A histidine on a helix sat in the middle of the site we are looking at, between a pair of aliphatic side chains and a glutamate. It belonged to our target, the Helicobacter UPF0102 protein LS73_002075.

Here is the target: MPINERRTINTRKIGNHYEDLALKYLCERGFVFIDRNFYSQYGEIDLIMQKEETLHFIEIKGTSSIKSPNPLLKITTAKLEKMTKTIHIFLEKRKYYYNFCIDALAIQDNNITFIENITI

And here is the starting minibinder, 79 residues long: MKEKFLIKAYILRAGDDEILVINLLGESGKKFNFLPKANGKTKEELQDFFDFINRQAGLSEEDMKELEEKSISAILAAQ

This is the structural model for those sequences.
């Protein structure tokens, strides 16, 4: 009987829930998990996945409210720059240069919108 | 015959690092992005990276020359 016996509620688990949904969605579509919540002095990358020879650095946006506008994945120029610097840090640690994409994944009312390679 | 790519190259600074940002968009819609660190690289090391990009993207000789020229120009303009 798979019962969750611990009731300690972390109020930040809502964010983890959206990341878990995104991970499942992408794994079902042939992506392989690399890392999550990767931090640098410049910012954070929510999810890092690989498909074929391409690394996907994914910004996840989620809302539990139908009142919230679907962001349709507005990632500001300032946010893209911070992500790019953080990606640089990640790639330097691997000592192998990868082709990469910056992707956006929005979750609203259990609907997932995934847009690949939003920088070009 | 290899497809034509639209090529962008520019420098982004992260602390002491000069990041050469390279974006490739092919006529087929294929997209490639790379972030070699430009500072502290020899000309040979940069060429090795351009050869790596070519293996990934399959650039024509013309596009390889354009990639190299735009990248070097971006590095010089950032000085």
């Amino acid at each position: 009987m798979p019962i969750n016996e611990r009731r300690t509620i972390n109020t930040r688990k809502i964010g983890n829930h959206y990341e878990d949904l995104a991970l499942k969605y992408l794994c079902e579509r042939g992506f392989v998990f690399i890392d999550r919540n990767f931090y640098s002095q410049y910012g954070e990358i929510d999810l890092i996945m690989q498909k074929e020879e391409t690394l996907h650095f994914i910004e996840i946006k989620g809302t539990s409210s139908i009142k919230s506008p679907n962001p349709l994945l507005k990632i500001t120029t300032a946010k893209l720059e911070k992500m790019t610097k953080t990606i640089h840090i990640f790639l330097e640690k691997r000592k192998y240069y990868y082709n990469f994409c910056i992707d956006a994944l929005a979750i609203q009312d259990n609907n997932i919108t995934f847009i690949e390679n939003i920088t070009i | 015959m290899k497809e034509k790519f639209l090529i962008k190259a520019y420098i982004l600074r992260a602390g002491d690092d000069e990041i050469l940002v390279i974006n490739l968009l092919g006529e087929s819609g294929k997209k490639f992005n790379f972030l070699p660190k430009a500072n502290g690289k020899t000309k040979e090391e940069l060429q090795d990276f351009f050869d790596f990009i070519n293996r990934q993207a399959g650039l024509s000789e013309e596009d390889m020359k354009e990639l190299e020229e735009k990248s070097i120009s971006a590095i010089l303009a950032a000085q």

Every structure and every effect on binding came from computation, with nothing measured at the bench.

That histidine, target His88, met binder Asp17, Ile19, Leu35 and Lys37. The binder's third strand also ran past target Asn99 and Phe100, while its first helix leaned on target Tyr97. Each design mutated the best binder so far, which I'll call the parent sequence.

## Design 1

We begin on the third strand, with p.Lys31Arg + p.Phe32Ile + p.Asn33Asp. Lys31 had touched target Asn117, Phe32 had touched target Asn99, and Asn33 had hydrogen-bonded to both and to target Phe100. Compared with the parent sequence, this binder showed a large loss of predicted affinity. It could not be placed reliably, perhaps because aspartate lacks asparagine's side-chain hydrogen-bond donor.

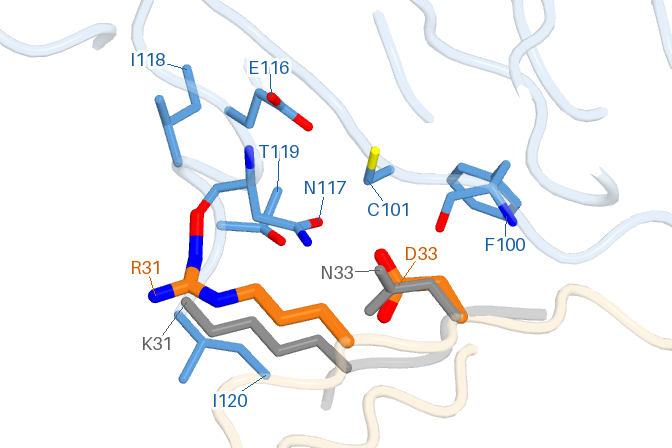
Binder p.Asn33Asp and p.Lys31Arg near target Phe100 and Asn117, with old side chains gray, new ones orange and target residues blue. Here and below, any dashes link polar atoms that lie close in one sampled model; some don't hold up in repeat predictions, and the text doesn't count them.

## Design 2

Before p.Ala14Leu + p.Asn23Met + p.Lys31Ile, Ala14 lay against target Tyr42 and Lys85, Asn23 against target Ile120, and Lys31 against target Asn117. The variant was predicted to lose much of its affinity. No dependable complex emerged; leucine may have crowded the alanine's site.

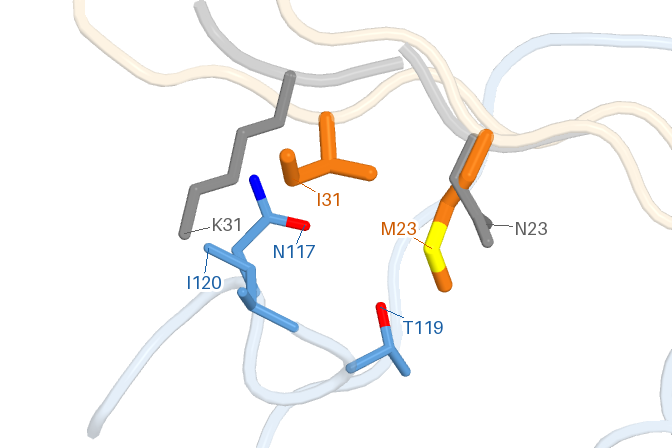
Binder p.Lys31Ile and p.Asn23Met near target Asn117 and Ile120.

## Design 3

Next came p.Leu12Val + p.Phe32Asp + p.Phe49Ser. First-strand Leu12 had touched target Glu81, Thr84 and Lys85, while the phenylalanines met target Asn99 and Tyr97, respectively. Given these mutations, the binder was expected to bind far worse. Its position was uncertain, plausibly because so much nonpolar surface had gone.

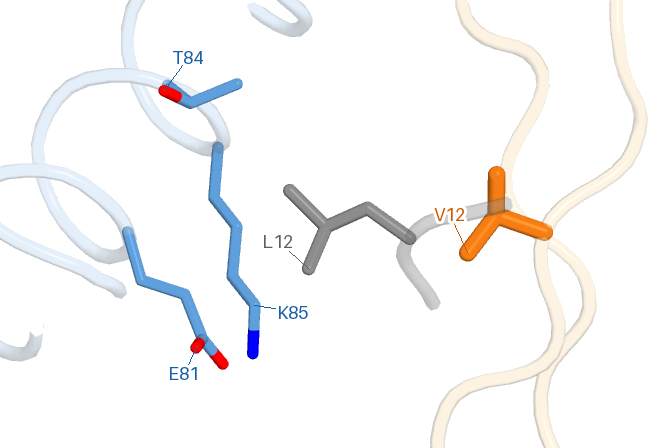
Binder p.Leu12Val, overlaid on the parent's pose, with target Glu81, Thr84 and Lys85.

## Design 4

With p.Leu12Tyr + p.Asn23Met + p.Asn33Tyr, we revisit Leu12 on the target helix, Asn23 by target Ile120, and Asn33 by target Phe100. Computed affinity worsened sharply. There was no trustworthy pose, though the tyrosines may have been too bulky.

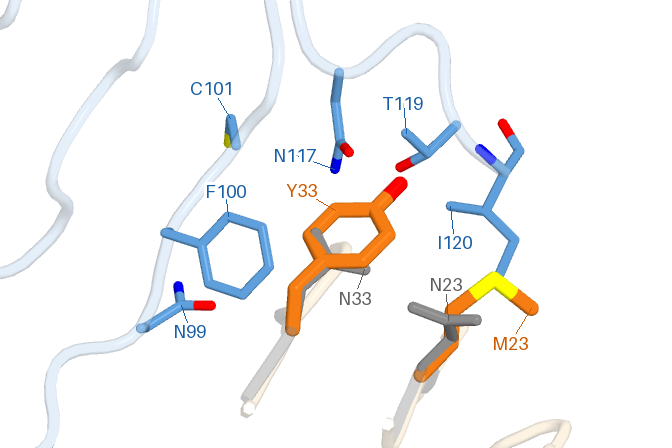
Binder p.Asn33Tyr and p.Asn23Met, overlaid on the parent's pose, with target Phe100 and Ile120.

## Design 5

All of p.Ile19Arg + p.Leu35Glu + p.Lys37Met fell around target His88. Leu35 had also touched target Thr84, Ile87 and Phe100, and Lys37 had formed a salt bridge with target Glu92. In short, the prediction was much worse binding. No clear pose remained, and I suspect the cost of putting charges against a largely nonpolar patch.

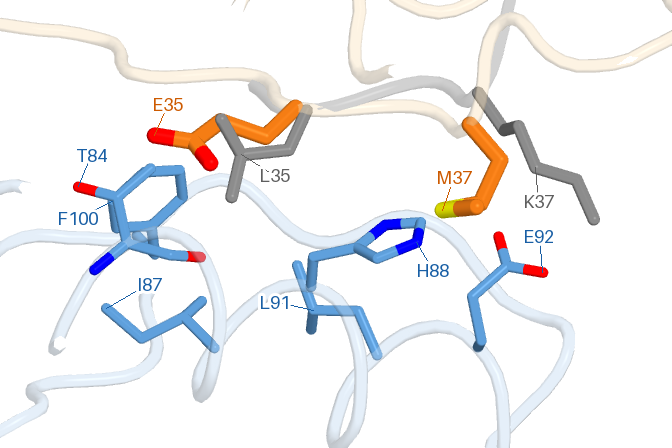
Binder p.Leu35Glu and p.Lys37Met, overlaid on the parent's pose, with target His88, Glu92 and Phe100.

## Design 6

Now consider p.Lys31Ile + p.Phe34Val + p.Gln56Ile. Lys31 had met target Asn117, Phe34 had covered target Tyr98 and Asn99, and Gln56 had grazed target Glu53. Against the parent, modelled affinity was about unchanged. Val34 made only faint contact, but Ile31 added target Ile120 and Ile56 reached target Asn99, possibly compensating. The starting sequence remained the parent.

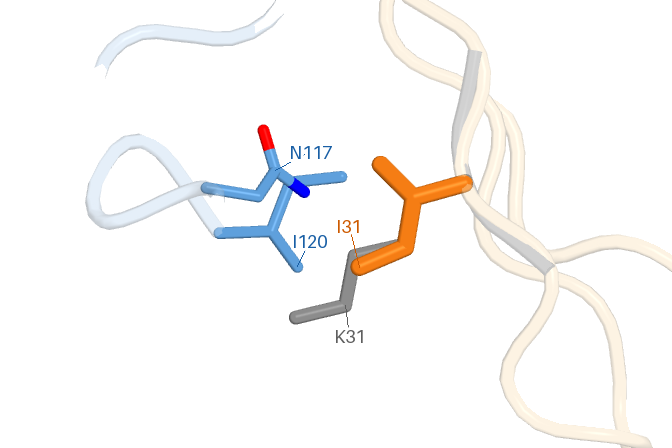
Binder p.Lys31Ile beside target Asn117 and Ile120.

## Design 7

In p.Ile19Ser + p.Phe32Tyr + p.Pro36Leu, the old Ile19 had rested on target His88 and Phe32 on target Asn99; Pro36 had no regular partner. This variant was computed to lose affinity heavily. Its placement was unreliable, and serine may have covered the target histidine poorly.

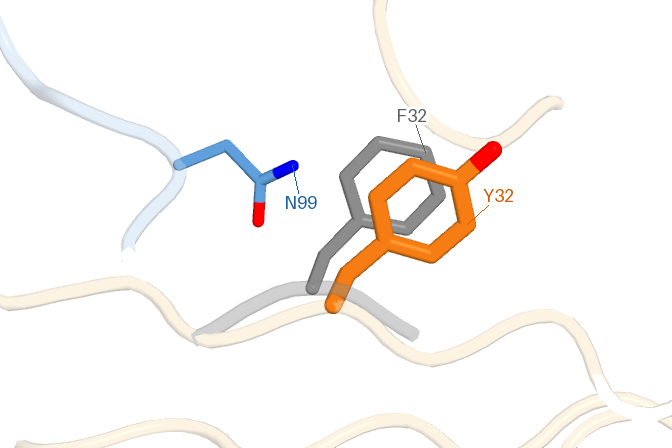
Binder p.Phe32Tyr beside target Asn99.

## Design 8

Then came p.Gly15Trp + p.Asp17Asn + p.Lys37Leu. The Gly15 backbone had hydrogen-bonded to target Tyr42, and Asp17 to target His88, while Lys37 paired with target Glu92. With these changes, much weaker binding was expected. No convincing complex formed, perhaps because tryptophan strained the glycine's loop.

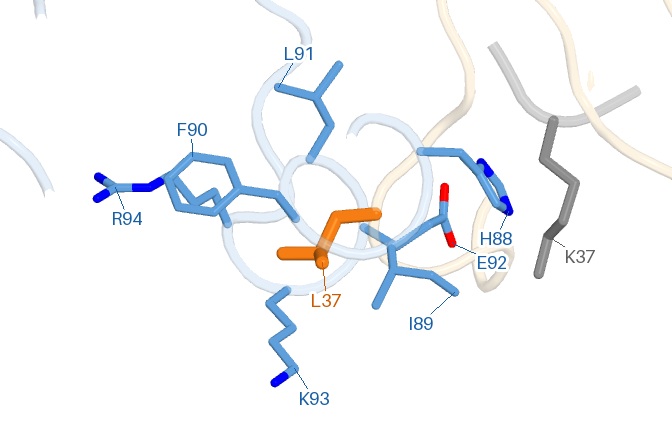
Binder p.Lys37Leu, overlaid on the parent's pose, with target His88 and Glu92.

## Design 9

Take p.Glu18Lys + p.Asn23His + p.Phe52Leu. On the second strand, Glu18 had no lasting contact and Asn23 met target Ile120; on the first helix, Phe52 met target Tyr97. Predicted affinity improved greatly, and this became the parent sequence.

Lys18 still had no partner, His23 only brushed target Ile120, and Leu52 stayed on target Tyr97. Binder Gln56, however, now touched target Tyr98 and hydrogen-bonded to the backbone of target Asn99. The helix may have settled differently, but the mutated residues' own contacts did not explain the gain.

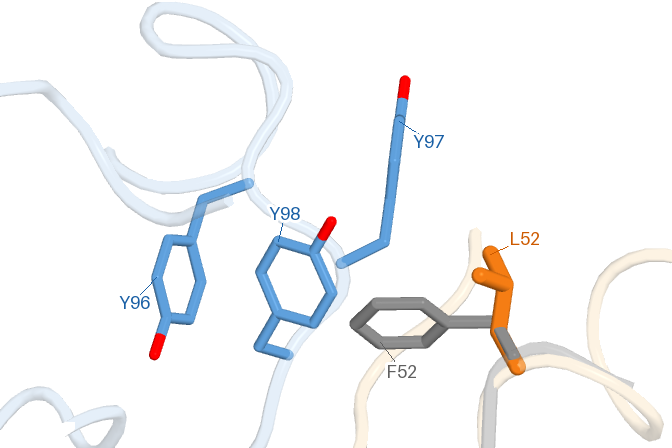
Binder p.Phe52Leu beside target Tyr96, Tyr97 and Tyr98.

## Design 10

Of the residues replaced in p.Pro36Ile + p.Leu52Phe + p.Glu68Lys, only Leu52 had steadily touched the target, at Tyr97. The short version was better predicted binding, and these mutations were carried forward.

Ile36 now reached target Tyr97, and the restored Phe52 spanned target Tyr97 and Tyr98. Lys68, on the second helix, made no stable contact. Binder Gln56 traded its recent contacts for a hydrogen bond to target Glu53. Isoleucine suits a strand better than proline, and fuller packing on the tyrosines probably helped, though no mutation was tested alone.

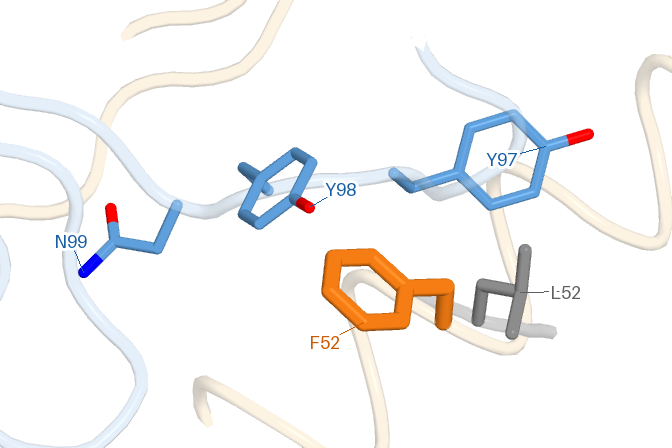
Binder p.Leu52Phe beside target Tyr97 and Tyr98.

## Design 11

Before p.Phe32Gln + p.Leu35Asn + p.Gln56Tyr, Leu35 nestled among target Ile87, His88, Leu91 and Phe100, with Phe32 at target Asn99 and Gln56 at target Glu53. Relative to the new parent, computed affinity fell steeply. Asn35 kept only target Phe100, and Gln32 made glancing contacts. The lost packing apparently outweighed Tyr56's new hydrogen bonds to target Thr54 and Asn99.

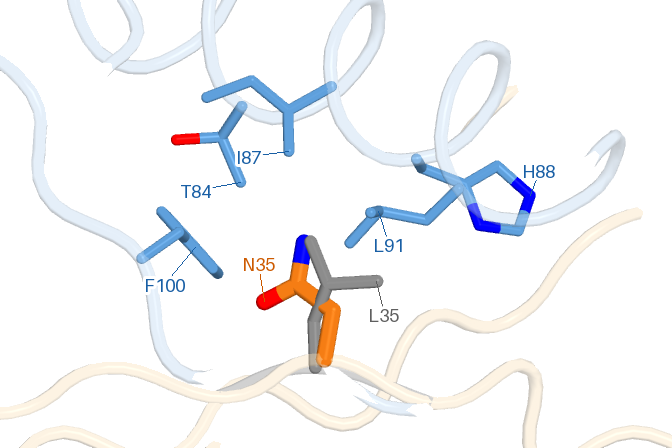
Binder p.Leu35Asn among target Ile87, His88, Leu91 and Phe100.

## Design 12

The set p.Phe34Leu + p.Leu35Ile + p.Glu45Arg changed that leucine again, along with Phe34 on target Tyr98 and Asn99, and Glu45, which skimmed target Tyr97. The variant was predicted to lose a great deal of affinity. Ile35 exchanged target Leu91 for Thr84, and Leu34 let go of target Asn99. Arg45 gained target Tyr97 as binder Ile36 lost it. Even these conservative strand changes seemed to disturb the fit.

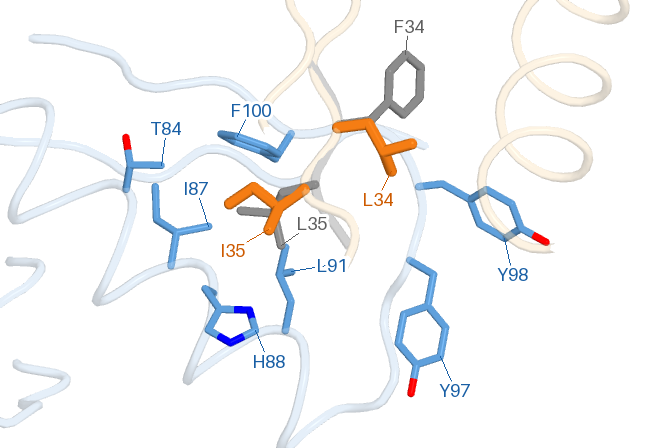
Binder p.Leu35Ile and p.Phe34Leu near target His88, Tyr98 and Phe100.

## Design 13

For p.Met1His + p.Ile36Leu + p.Arg55Lys, the only steady contact at stake was Ile36 on target Tyr97. So mutated, the binder was expected to bind about as well, and the parent stayed. Leu36 held the same tyrosine, suggesting either aliphatic shape served. Binder Lys37 lost its salt bridge to target Glu92 without evident cost.

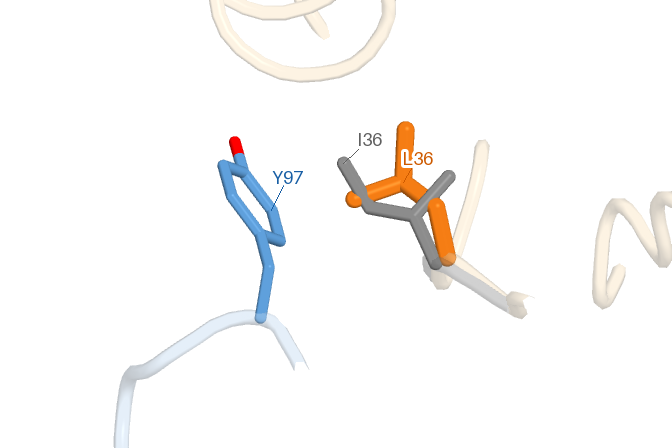
Binder p.Ile36Leu beside target Tyr97.

## Design 14

Next was p.Leu12Val + p.Ala14Lys + p.Phe49Ile. Leu12 had lain along the target helix, Ala14 against target Tyr42 and Lys85, and Phe49 against target Tyr97. Modelled affinity worsened greatly. No reliable pose was found; the new lysine may have been crowded, or repelled by target Lys85.

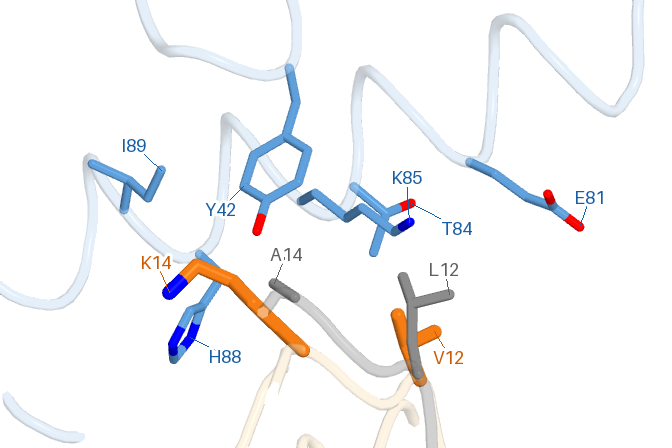
Binder p.Ala14Lys and p.Leu12Val near target Tyr42 and Lys85.

## Design 15

With p.His23Phe + p.Ile36Leu + p.Phe52Ser, the old contacts were His23 on target Ile120, Ile36 on target Tyr97, and Phe52 on target Tyr97 and Tyr98. In brief, little change in binding was predicted, and the parent was retained. Phe23 grazed target Thr119, while Leu36 and Ser52 both touched target Tyr97. A ring at binder position 52 therefore seemed dispensable.

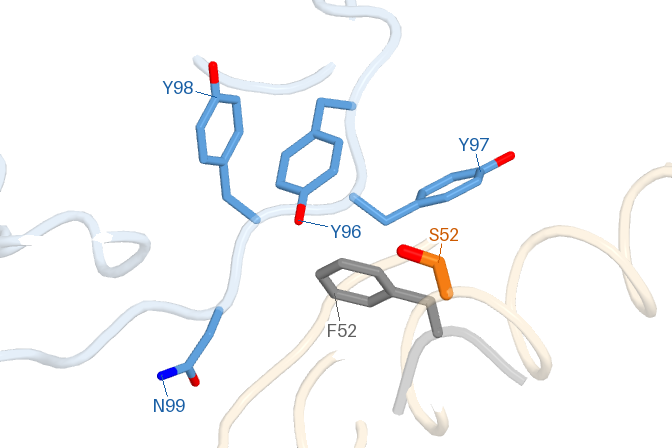
Binder p.Phe52Ser beside target Tyr97 and Tyr98.

## Design 16

Before p.Lys8Thr + p.Leu12Val + p.Phe32Leu, Lys8 had no regular partner, Leu12 met target Glu81, Thr84 and Lys85, and Phe32 met target Asn99. Compared with the parent, which stayed in place, this binder showed similar predicted affinity. Val12 kept only target Lys85, and Leu32 kept target Asn99. That suggested the earlier losses involving Val12 owed more to its companion mutations.

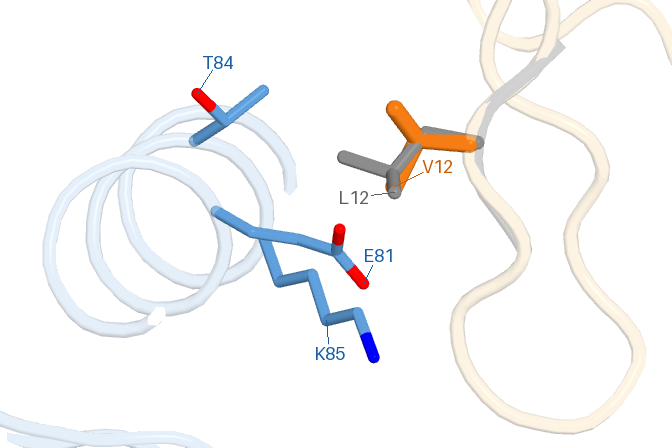
Binder p.Leu12Val beside target Glu81, Thr84 and Lys85.

## Design 17

In p.His23Tyr + p.Leu35Asn + p.Phe49Tyr, the mutations replaced His23 at target Ile120, Leu35 between the target helix and Phe100, and Phe49 at target Tyr97. The variant was expected to lose much of its affinity. Both tyrosines kept the old partners, and Tyr23 added target Thr119, but Asn35 again held only target Phe100. The missing leucine was the likeliest cause.

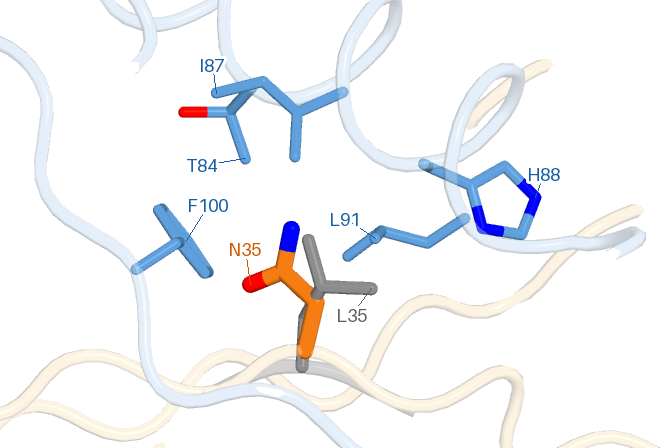
Binder p.Leu35Asn among target Ile87, His88, Leu91 and Phe100.

## Design 18

Now take p.Lys31Arg + p.Leu35Phe + p.Gln56Met. Lys31 had hydrogen-bonded to target Asn117 and Gln56 to target Glu53, with Leu35 in its usual patch. Given this set, the binder was predicted to bind far worse. Yet Phe35 kept all the leucine's partners, Arg31 added target Thr119 and Ile120, and Met56 lay against target Glu53 and Asn99. The contacts gave no clear explanation, though the ring's bulk or the lost Gln56 hydrogen bond may have mattered.

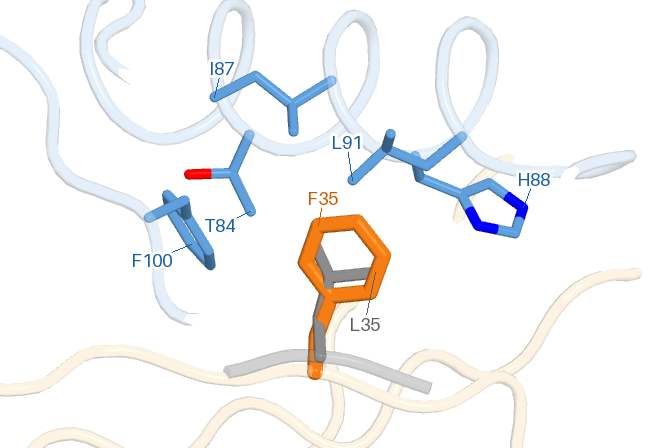
Binder p.Leu35Phe among target Ile87, His88, Leu91 and Phe100.

## Design 19

The mutations p.Lys8Gln + p.Phe34Ile + p.Leu35Ala replaced partnerless Lys8, Phe34 on target Tyr98 and Asn99, and Leu35 against the target helix and Phe100. Computed affinity dropped sharply. Ile34 and Ala35 scarcely reached the target, so the middle of the interface was probably underfilled.

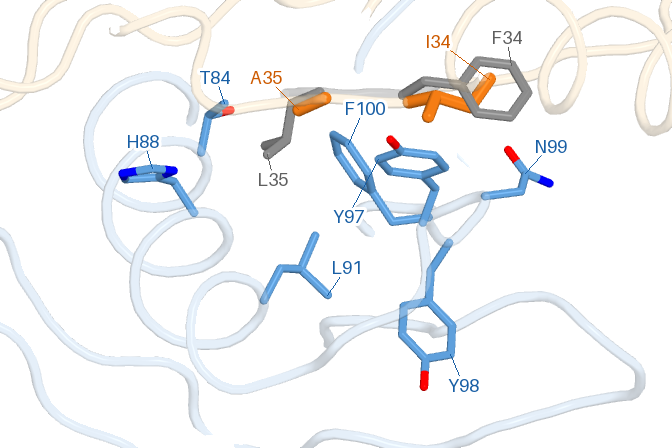
Binder p.Leu35Ala and p.Phe34Ile near target His88, Tyr98 and Phe100.

## What the predictions favored

The best binder overall was design 10: MKEKFLIKAYILRAGDDKILVIHLLGESGKKFNFLIKANGKTKEELQDFFDFINRQAGLSEEDMKELKEKSISAILAAQ

It differed from the start by p.Glu18Lys + p.Asn23His + p.Pro36Ile + p.Glu68Lys, and was predicted to bind far better, with a confidently modelled interface.

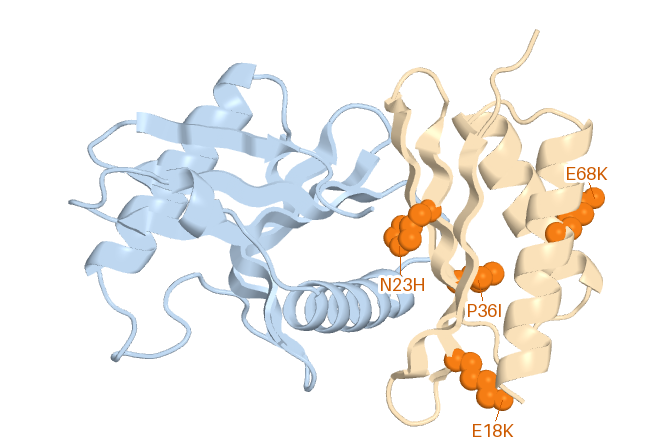
The final complex, with the target pale blue, the binder pale orange and side chains that differ from the start as orange spheres.

So what did this target want? The predictions favored a binder whose third strand carried the interface, with leucine at position 35 against target Ile87, His88, Leu91 and Phe100. Every replacement, whether charged, polar, smaller, larger or differently branched, came with a large predicted loss, although always alongside other mutations. Nearby, the better designs kept Asn33 for its hydrogen bonds and Phe34 over target Tyr98 and Asn99.

They also kept small residues at binder positions 14 and 15 by target Tyr42, and Asp17, Ile19 and Lys37 around target His88. Isoleucine or leucine at binder position 36 appeared to suit target Tyr97, while positions 12, 23, 31, 32, 34 and 52 allowed some variation. The predictions argued against crowding the binder's turn at Gly15, disrupting the Asn33 hydrogen bonds and, most consistently, replacing the leucine beside that target histidine.